Target, the Holliday junction resolvase RecU from Eubacteriales: MITNRATKQDYIQLQNKKSNAQGRHFEDYIEKACNIYREKGIANIKKVPEPFRVTKLYPNGTFTGRFIAKAEPDFKGTLKNGRSIVFEAKMTSKDRIMQNVLTDAQARALENHSILGAYTGVCVNIQDSYYFIPYGIWANMKEIYGRKYLTRTDIEVYEVDFNCAVMFLNYKNKE

Starting design, a 65-residue minibinder: QNYIEFRDRELAQALADFEDEVESKGLTGDGLADAARRHKARQTQILAAAEVKEIPSIIEDAENQ

The binder lay against RecU through its second helix. Binder A41 to A48 faced a largely nonpolar patch around target P134, I137 and I144. Binder E51 to I55 met target R83, Y119, Y158 and Y171, and binder I58 to E63 reached target K40, I42, K80, N81 and L169. All structures and effects described here were computed, and none was measured experimentally. Each step altered the incumbent, the best design up to that point, and was compared with it.

Per the model, Q65->E probably left recognition of the target intact. The binder's terminal glutamine had only grazed target K80, and the glutamate formed a salt bridge with it. Meanwhile binder E63 lost its bridge to target K40, so the two changes may have offset each other.

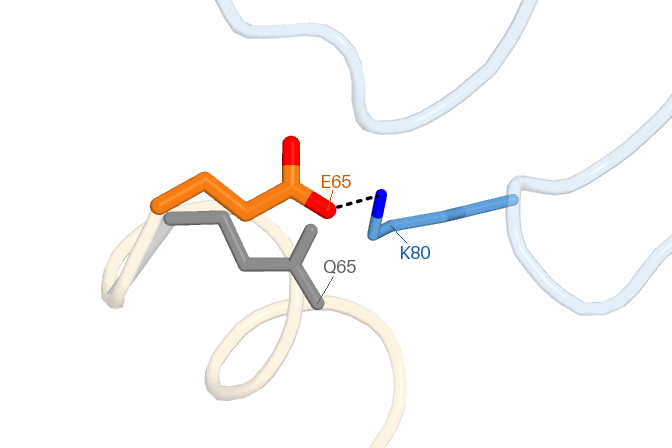
Q65->E beside target K80, with the old side chain gray, the new one orange and target residues blue. Throughout, dashed lines are the polar contacts of just the one model drawn; the text follows the consensus of the predictions, so the two can differ.

K40->Y + A48->P gave the incumbent a large advantage in predicted binding. Binder K40 had scarcely reached target N140, whereas A48 had rested against target P134, I137 and Y158. The variant could not be placed reliably on the target. Proline disrupts backbone hydrogen bonding within a helix and was the likelier cause, although it was not tested alone.

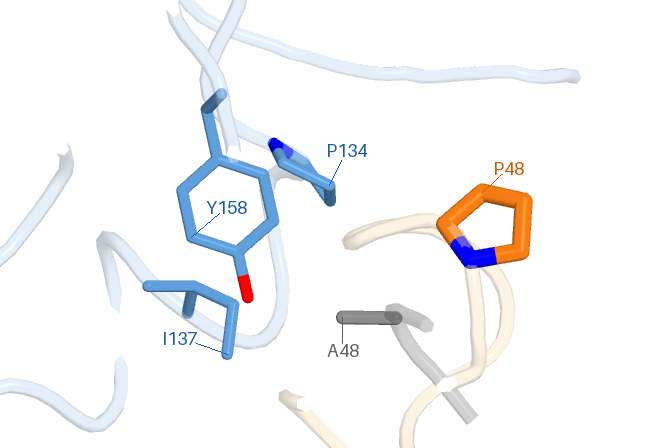
A48->P near target P134, I137 and Y158, with the variant superposed on the earlier design's pose.

The K40->T + A62->Y variant was predicted to bind about as strongly as the incumbent. Binder T40 made no stable contact. Binder A62 had touched target I42 and K80; the tyrosine kept I42 and met target K40 instead of K80. The salt bridge from binder E63 again disappeared without a net cost, suggesting that this end of the helix was accommodating.

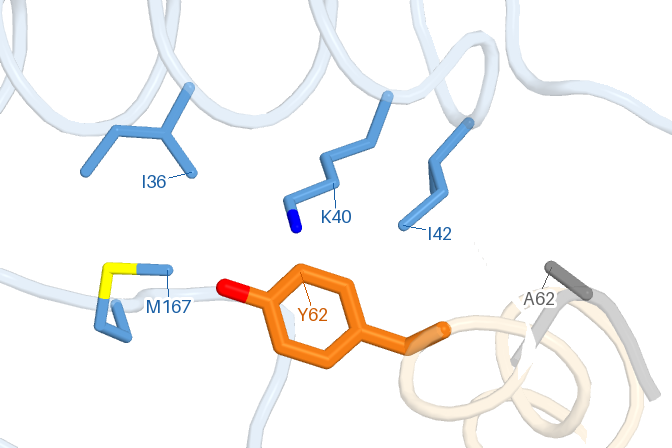
A62->Y among target I36, K40, I42 and M167, with the old binder superposed on the new pose.

For predicted binding, E51->Q + E63->F was detrimental. Binder Q51 retained the contact with target Y119, added P134 and hydrogen-bonded to the backbone of target T120. Binder F63 exchanged the salt bridge for packing against target I36, Y37, K40, I42 and M167. These added contacts did not explain the decline, though the loss of two negative charges near target lysine and arginine side chains may have contributed.

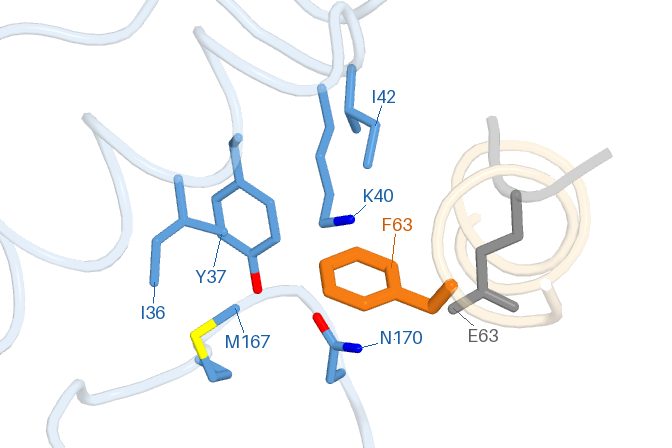
E63->F near target Y37, K40, I42 and M167, with the old binder superposed on the new pose.

In the model, V52->F + E63->N probably impaired recognition. Binder V52 had sat against target Y158 and Y171, but the phenylalanine lay against Y119, F132 and P134. Binder N63 barely reached target K40. Binder T44 also lost target G136 and I137, and A48 lost P134, although both found other neighbors. The larger ring may have shifted the helix.

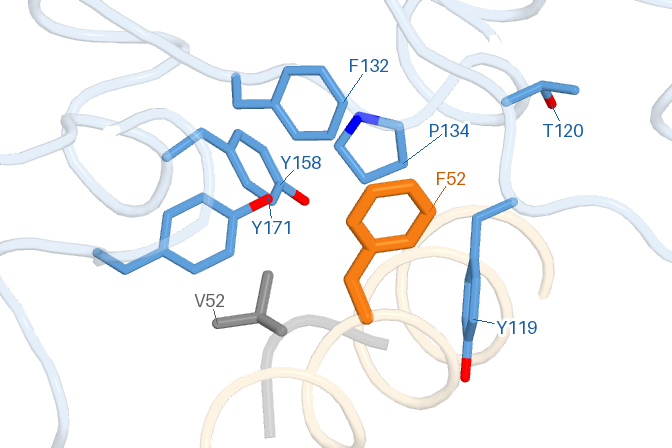
V52->F among target Y119, F132, P134, Y158 and Y171.

A48->V + E63->R left the advantage in computed binding with the incumbent. Binder V48 kept the alanine's three partners, but T44 lost target I137. Binder R63 made no lasting contact in place of the bridge to target K40, while E51 gained a bridge to target R83. Crowding by the valine and a positive charge near target K40 were both plausible causes.

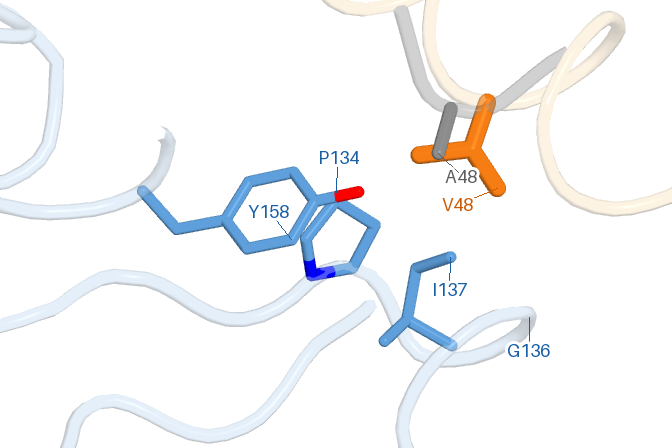
A48->V beside target P134, G136, I137 and Y158.

The V52->Y + I59->V variant was expected to bind far less strongly than the incumbent. Binder Y52 kept target Y171 but exchanged Y158 for V157, and binder A48 also lost Y158. The shorter V59 retained target I42 and L169 but lost N170. Both aromatic replacements of V52 had thus given up Y158, hinting that a compact side chain fitted better, though neither was isolated.

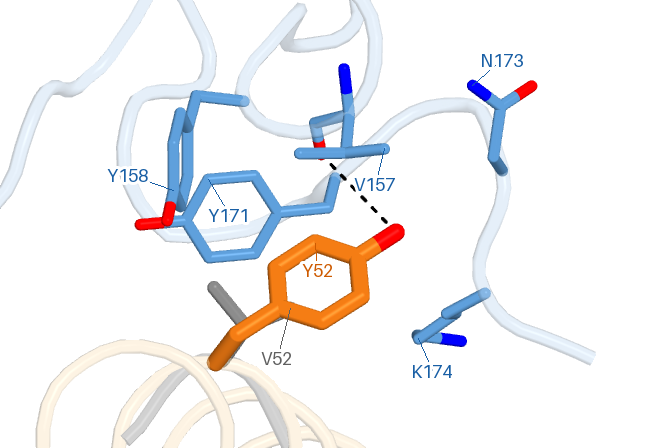
V52->Y near target V157, Y158 and Y171.

For modelled binding, Q45->L + E51->D was strongly beneficial, and the variant became the incumbent. Binder Q45 had touched only target I144, whereas the leucine packed against both I137 and I144, a natural match for two aliphatic side chains. Binder D51 stayed against target Y119 and added a salt bridge to R83. Further along, binder E54 moved its hydrogen bond from target Y119 to N81, and I58 gained L79 and K80, while A48 lost Y158 and I59 lost L169. Better nonpolar burial and charge pairing could each have helped, and their shares were not separated.

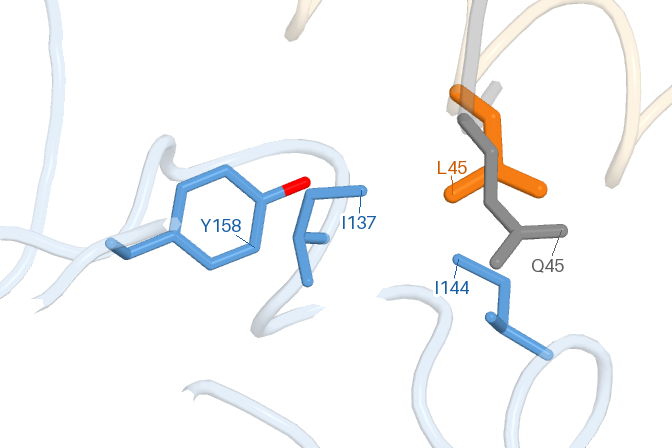
Q45->L with target I137, I144 and Y158.

According to the model, I59->V alone probably impaired recognition severely. The binder isoleucine had packed against target I42, and the valine touched both I42 and L169. Binder I55 gained target Y171, but I58 and D61 lost target K80. The end of the helix may have settled differently, yet the contacts did not account for so large a drop.

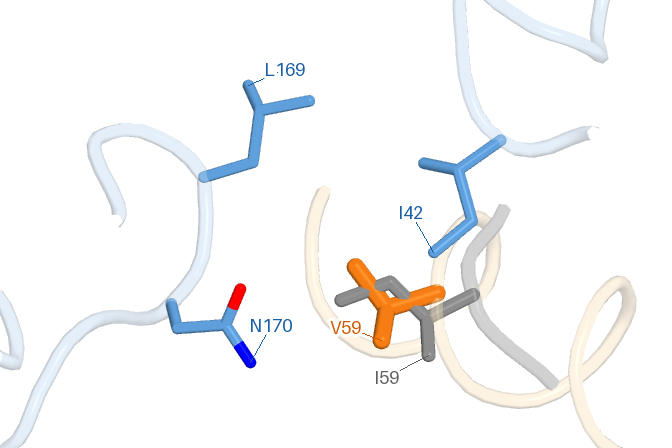
I59->V beside target I42, L169 and N170.

D51->R + I58->V put the incumbent far ahead in predicted binding. Binder R51 still touched target Y119, but the salt bridge gave way to two positive charges in close proximity, its own and that of target R83. Binder V58 kept target N81 and lost L79 and K80, and E54 lost its hydrogen bond to N81. Repulsion and reduced packing may both have contributed, outweighing a few contacts gained elsewhere.

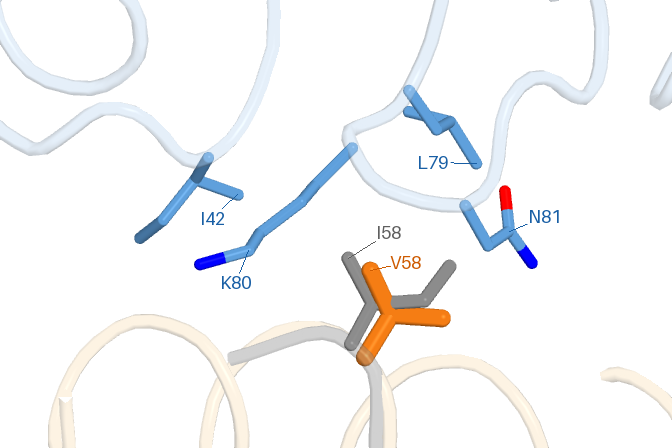
I58->V near target I42, L79, K80 and N81.

The P56->N variant was predicted to bind more strongly than the incumbent and replaced it. The binder proline had made no steady contact, whereas the asparagine hydrogen-bonded to the backbone of target N173. Binder A48, I55 and I59 picked up target Y158, Y171 and L169, respectively, while I58, D61 and A62 lost K80. The gain probably reflected the new bond, removal of a proline from the helix, or both.

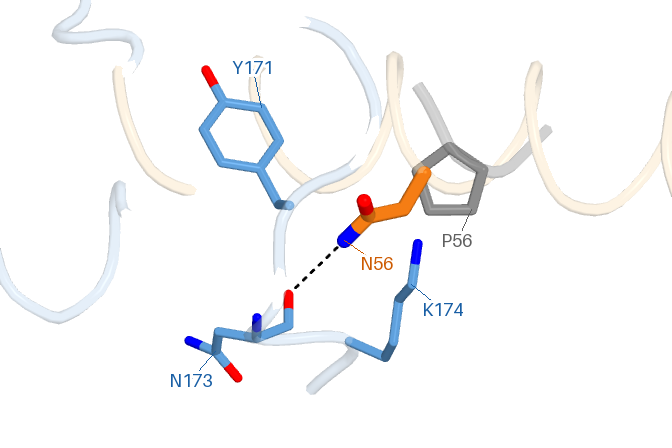
P56->N alongside target Y171, N173 and K174.

For computed binding, T44->V + D51->K was roughly neutral. Binder V44 kept the threonine's contacts with target G136, I137 and I144 and added N140. Binder K51 remained against target Y119 without the bridge to R83, and E54 regained its hydrogen bond to Y119. Either the bridge was dispensable or other changes compensated; a positive residue at position 51 was not always costly.

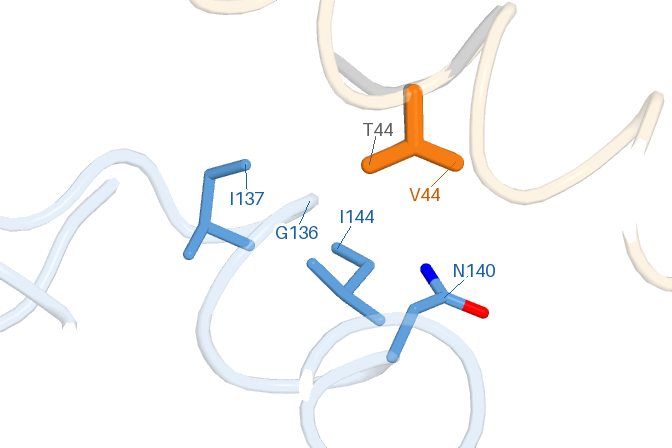
T44->V with target G136, I137, N140 and I144.

Per the model, K40->S probably left recognition unchanged. The binder lysine had only brushed target N140, and the serine made no stable contact. As with the earlier threonine, this suggested that the position contributed little.

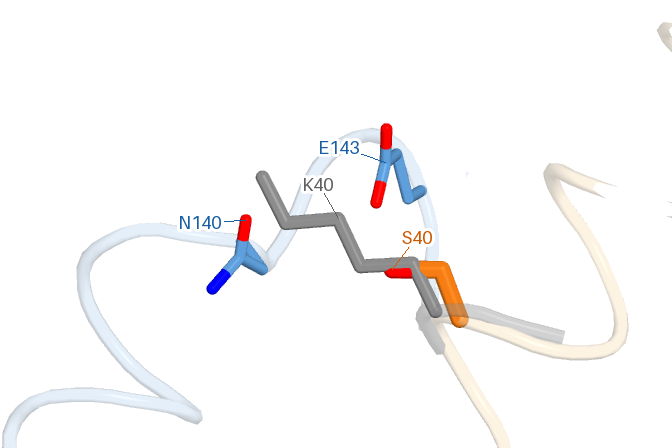
K40->S near target N140 and E143.

A48->I gave the incumbent a wide lead in modelled binding. The binder isoleucine kept target P134 and I137 but exchanged Y158 for G136. Binder T44 lost target I137 and I144, and L45 lost I137. The branched side chain apparently wedged the neighboring turn away from the nonpolar patch, consistent with the declines of the valine and proline variants.

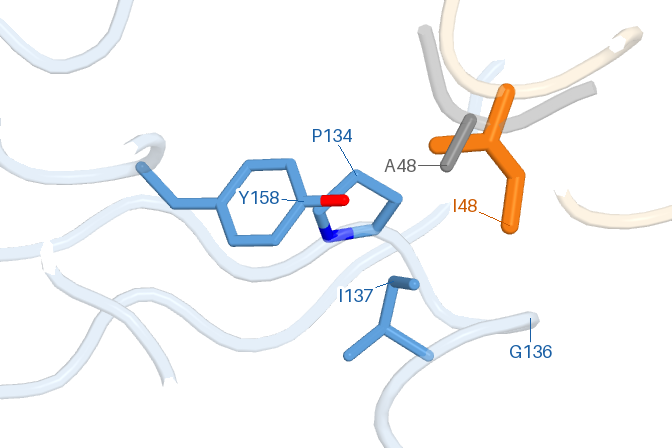
A48->I against target P134, G136, I137 and Y158.

The E54->Q + A62->I variant was expected to bind about as well as the incumbent. Binder Q54 replaced a salt bridge to target R83 and a hydrogen bond to N81 with a hydrogen bond to R83. Binder I62 kept target I42 and added K80. The extra packing may have balanced a weaker polar interaction, or neither change mattered much.

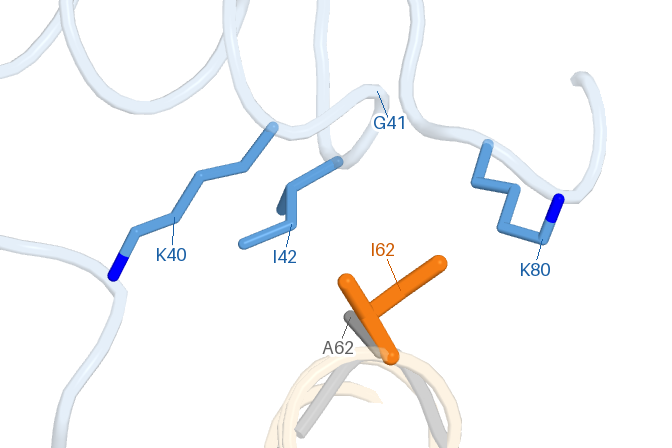
A62->I near target K40, I42 and K80.

For predicted binding, H39->L + I59->V was approximately neutral. Neither residue at binder position 39 held a contact with the target. Binder V59 kept target L169 but lost I42 and N170. The contacts did not explain why valine was tolerated here after two large declines; the difference may have involved N56 or L39.

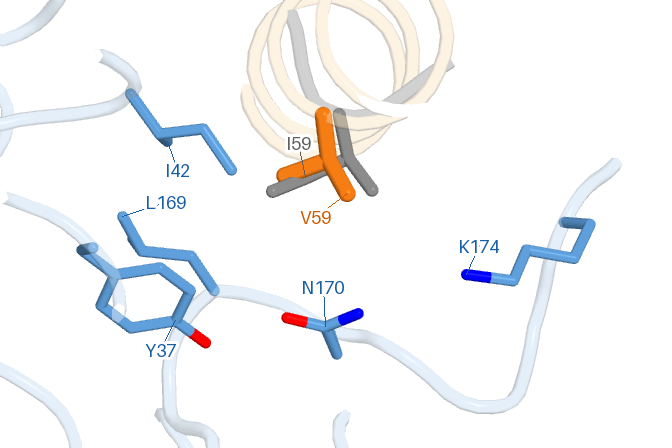
I59->V among target Y37, I42, L169 and N170.

In the model, Y3->S + I55->M probably preserved recognition. Binder Y3, in the first helix, had only grazed target N81, and the serine made no steady contact. Binder M55 kept the isoleucine's partners, target Y119, L169 and Y171, and also reached L79. This nonpolar site appeared to accept a flexible side chain of similar size without benefit.

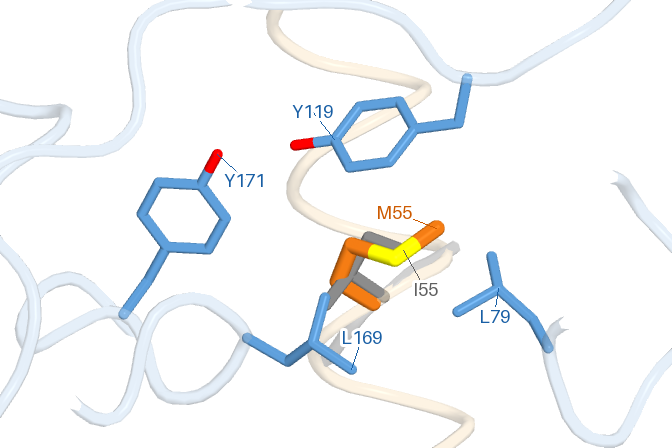
I55->M with target L79, Y119, L169 and Y171.

The best design overall carried Q45->L + E51->D + P56->N. It was predicted to bind far better than the starting design, with a confidently modelled interface.

Final design: QNYIEFRDRELAQALADFEDEVESKGLTGDGLADAARRHKARQTLILAAADVKEINSIIEDAENQ

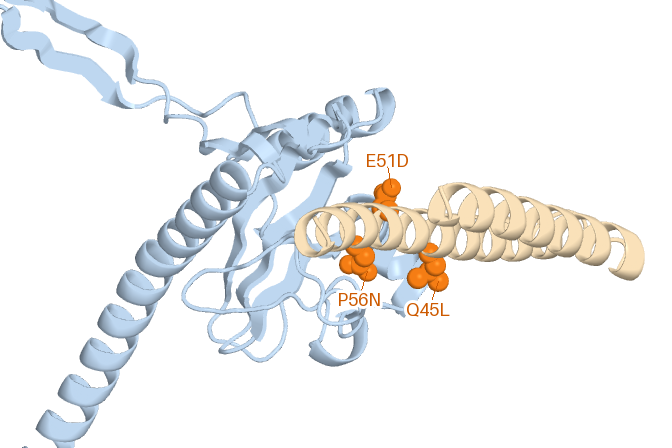
The final complex, with the target pale blue, the binder pale orange and side chains that differ from the start as orange spheres.

Overall, the predictions favored an uninterrupted helix with closely fitted nonpolar side chains. At the target's P134, I137 and I144 patch, they favored a small alanine at binder position 48, flanked by threonine or valine at 44 and leucine at 45. In the middle, they favored compact V52 against target Y158 and Y171, and isoleucine or methionine at 55 against Y119 and L169. Isoleucine was the safer choice at 58, against target L79 and N81, and at 59, against I42 and L169, although the cost of V59 depended on context.

The favored polar residues were binder D51 and E54 facing target R83, though neither bridge proved essential, and N56 reaching the backbone of target N173. Binder positions 3, 39, 40, 62 and 65 tolerated changes. The predictions argued most clearly against bulk at 48 and for replacing proline at 56. On the weaker evidence of paired substitutions, they also disfavored proline at 48, aromatics at 52, arginine at 51, valine at 58 and replacement of E63.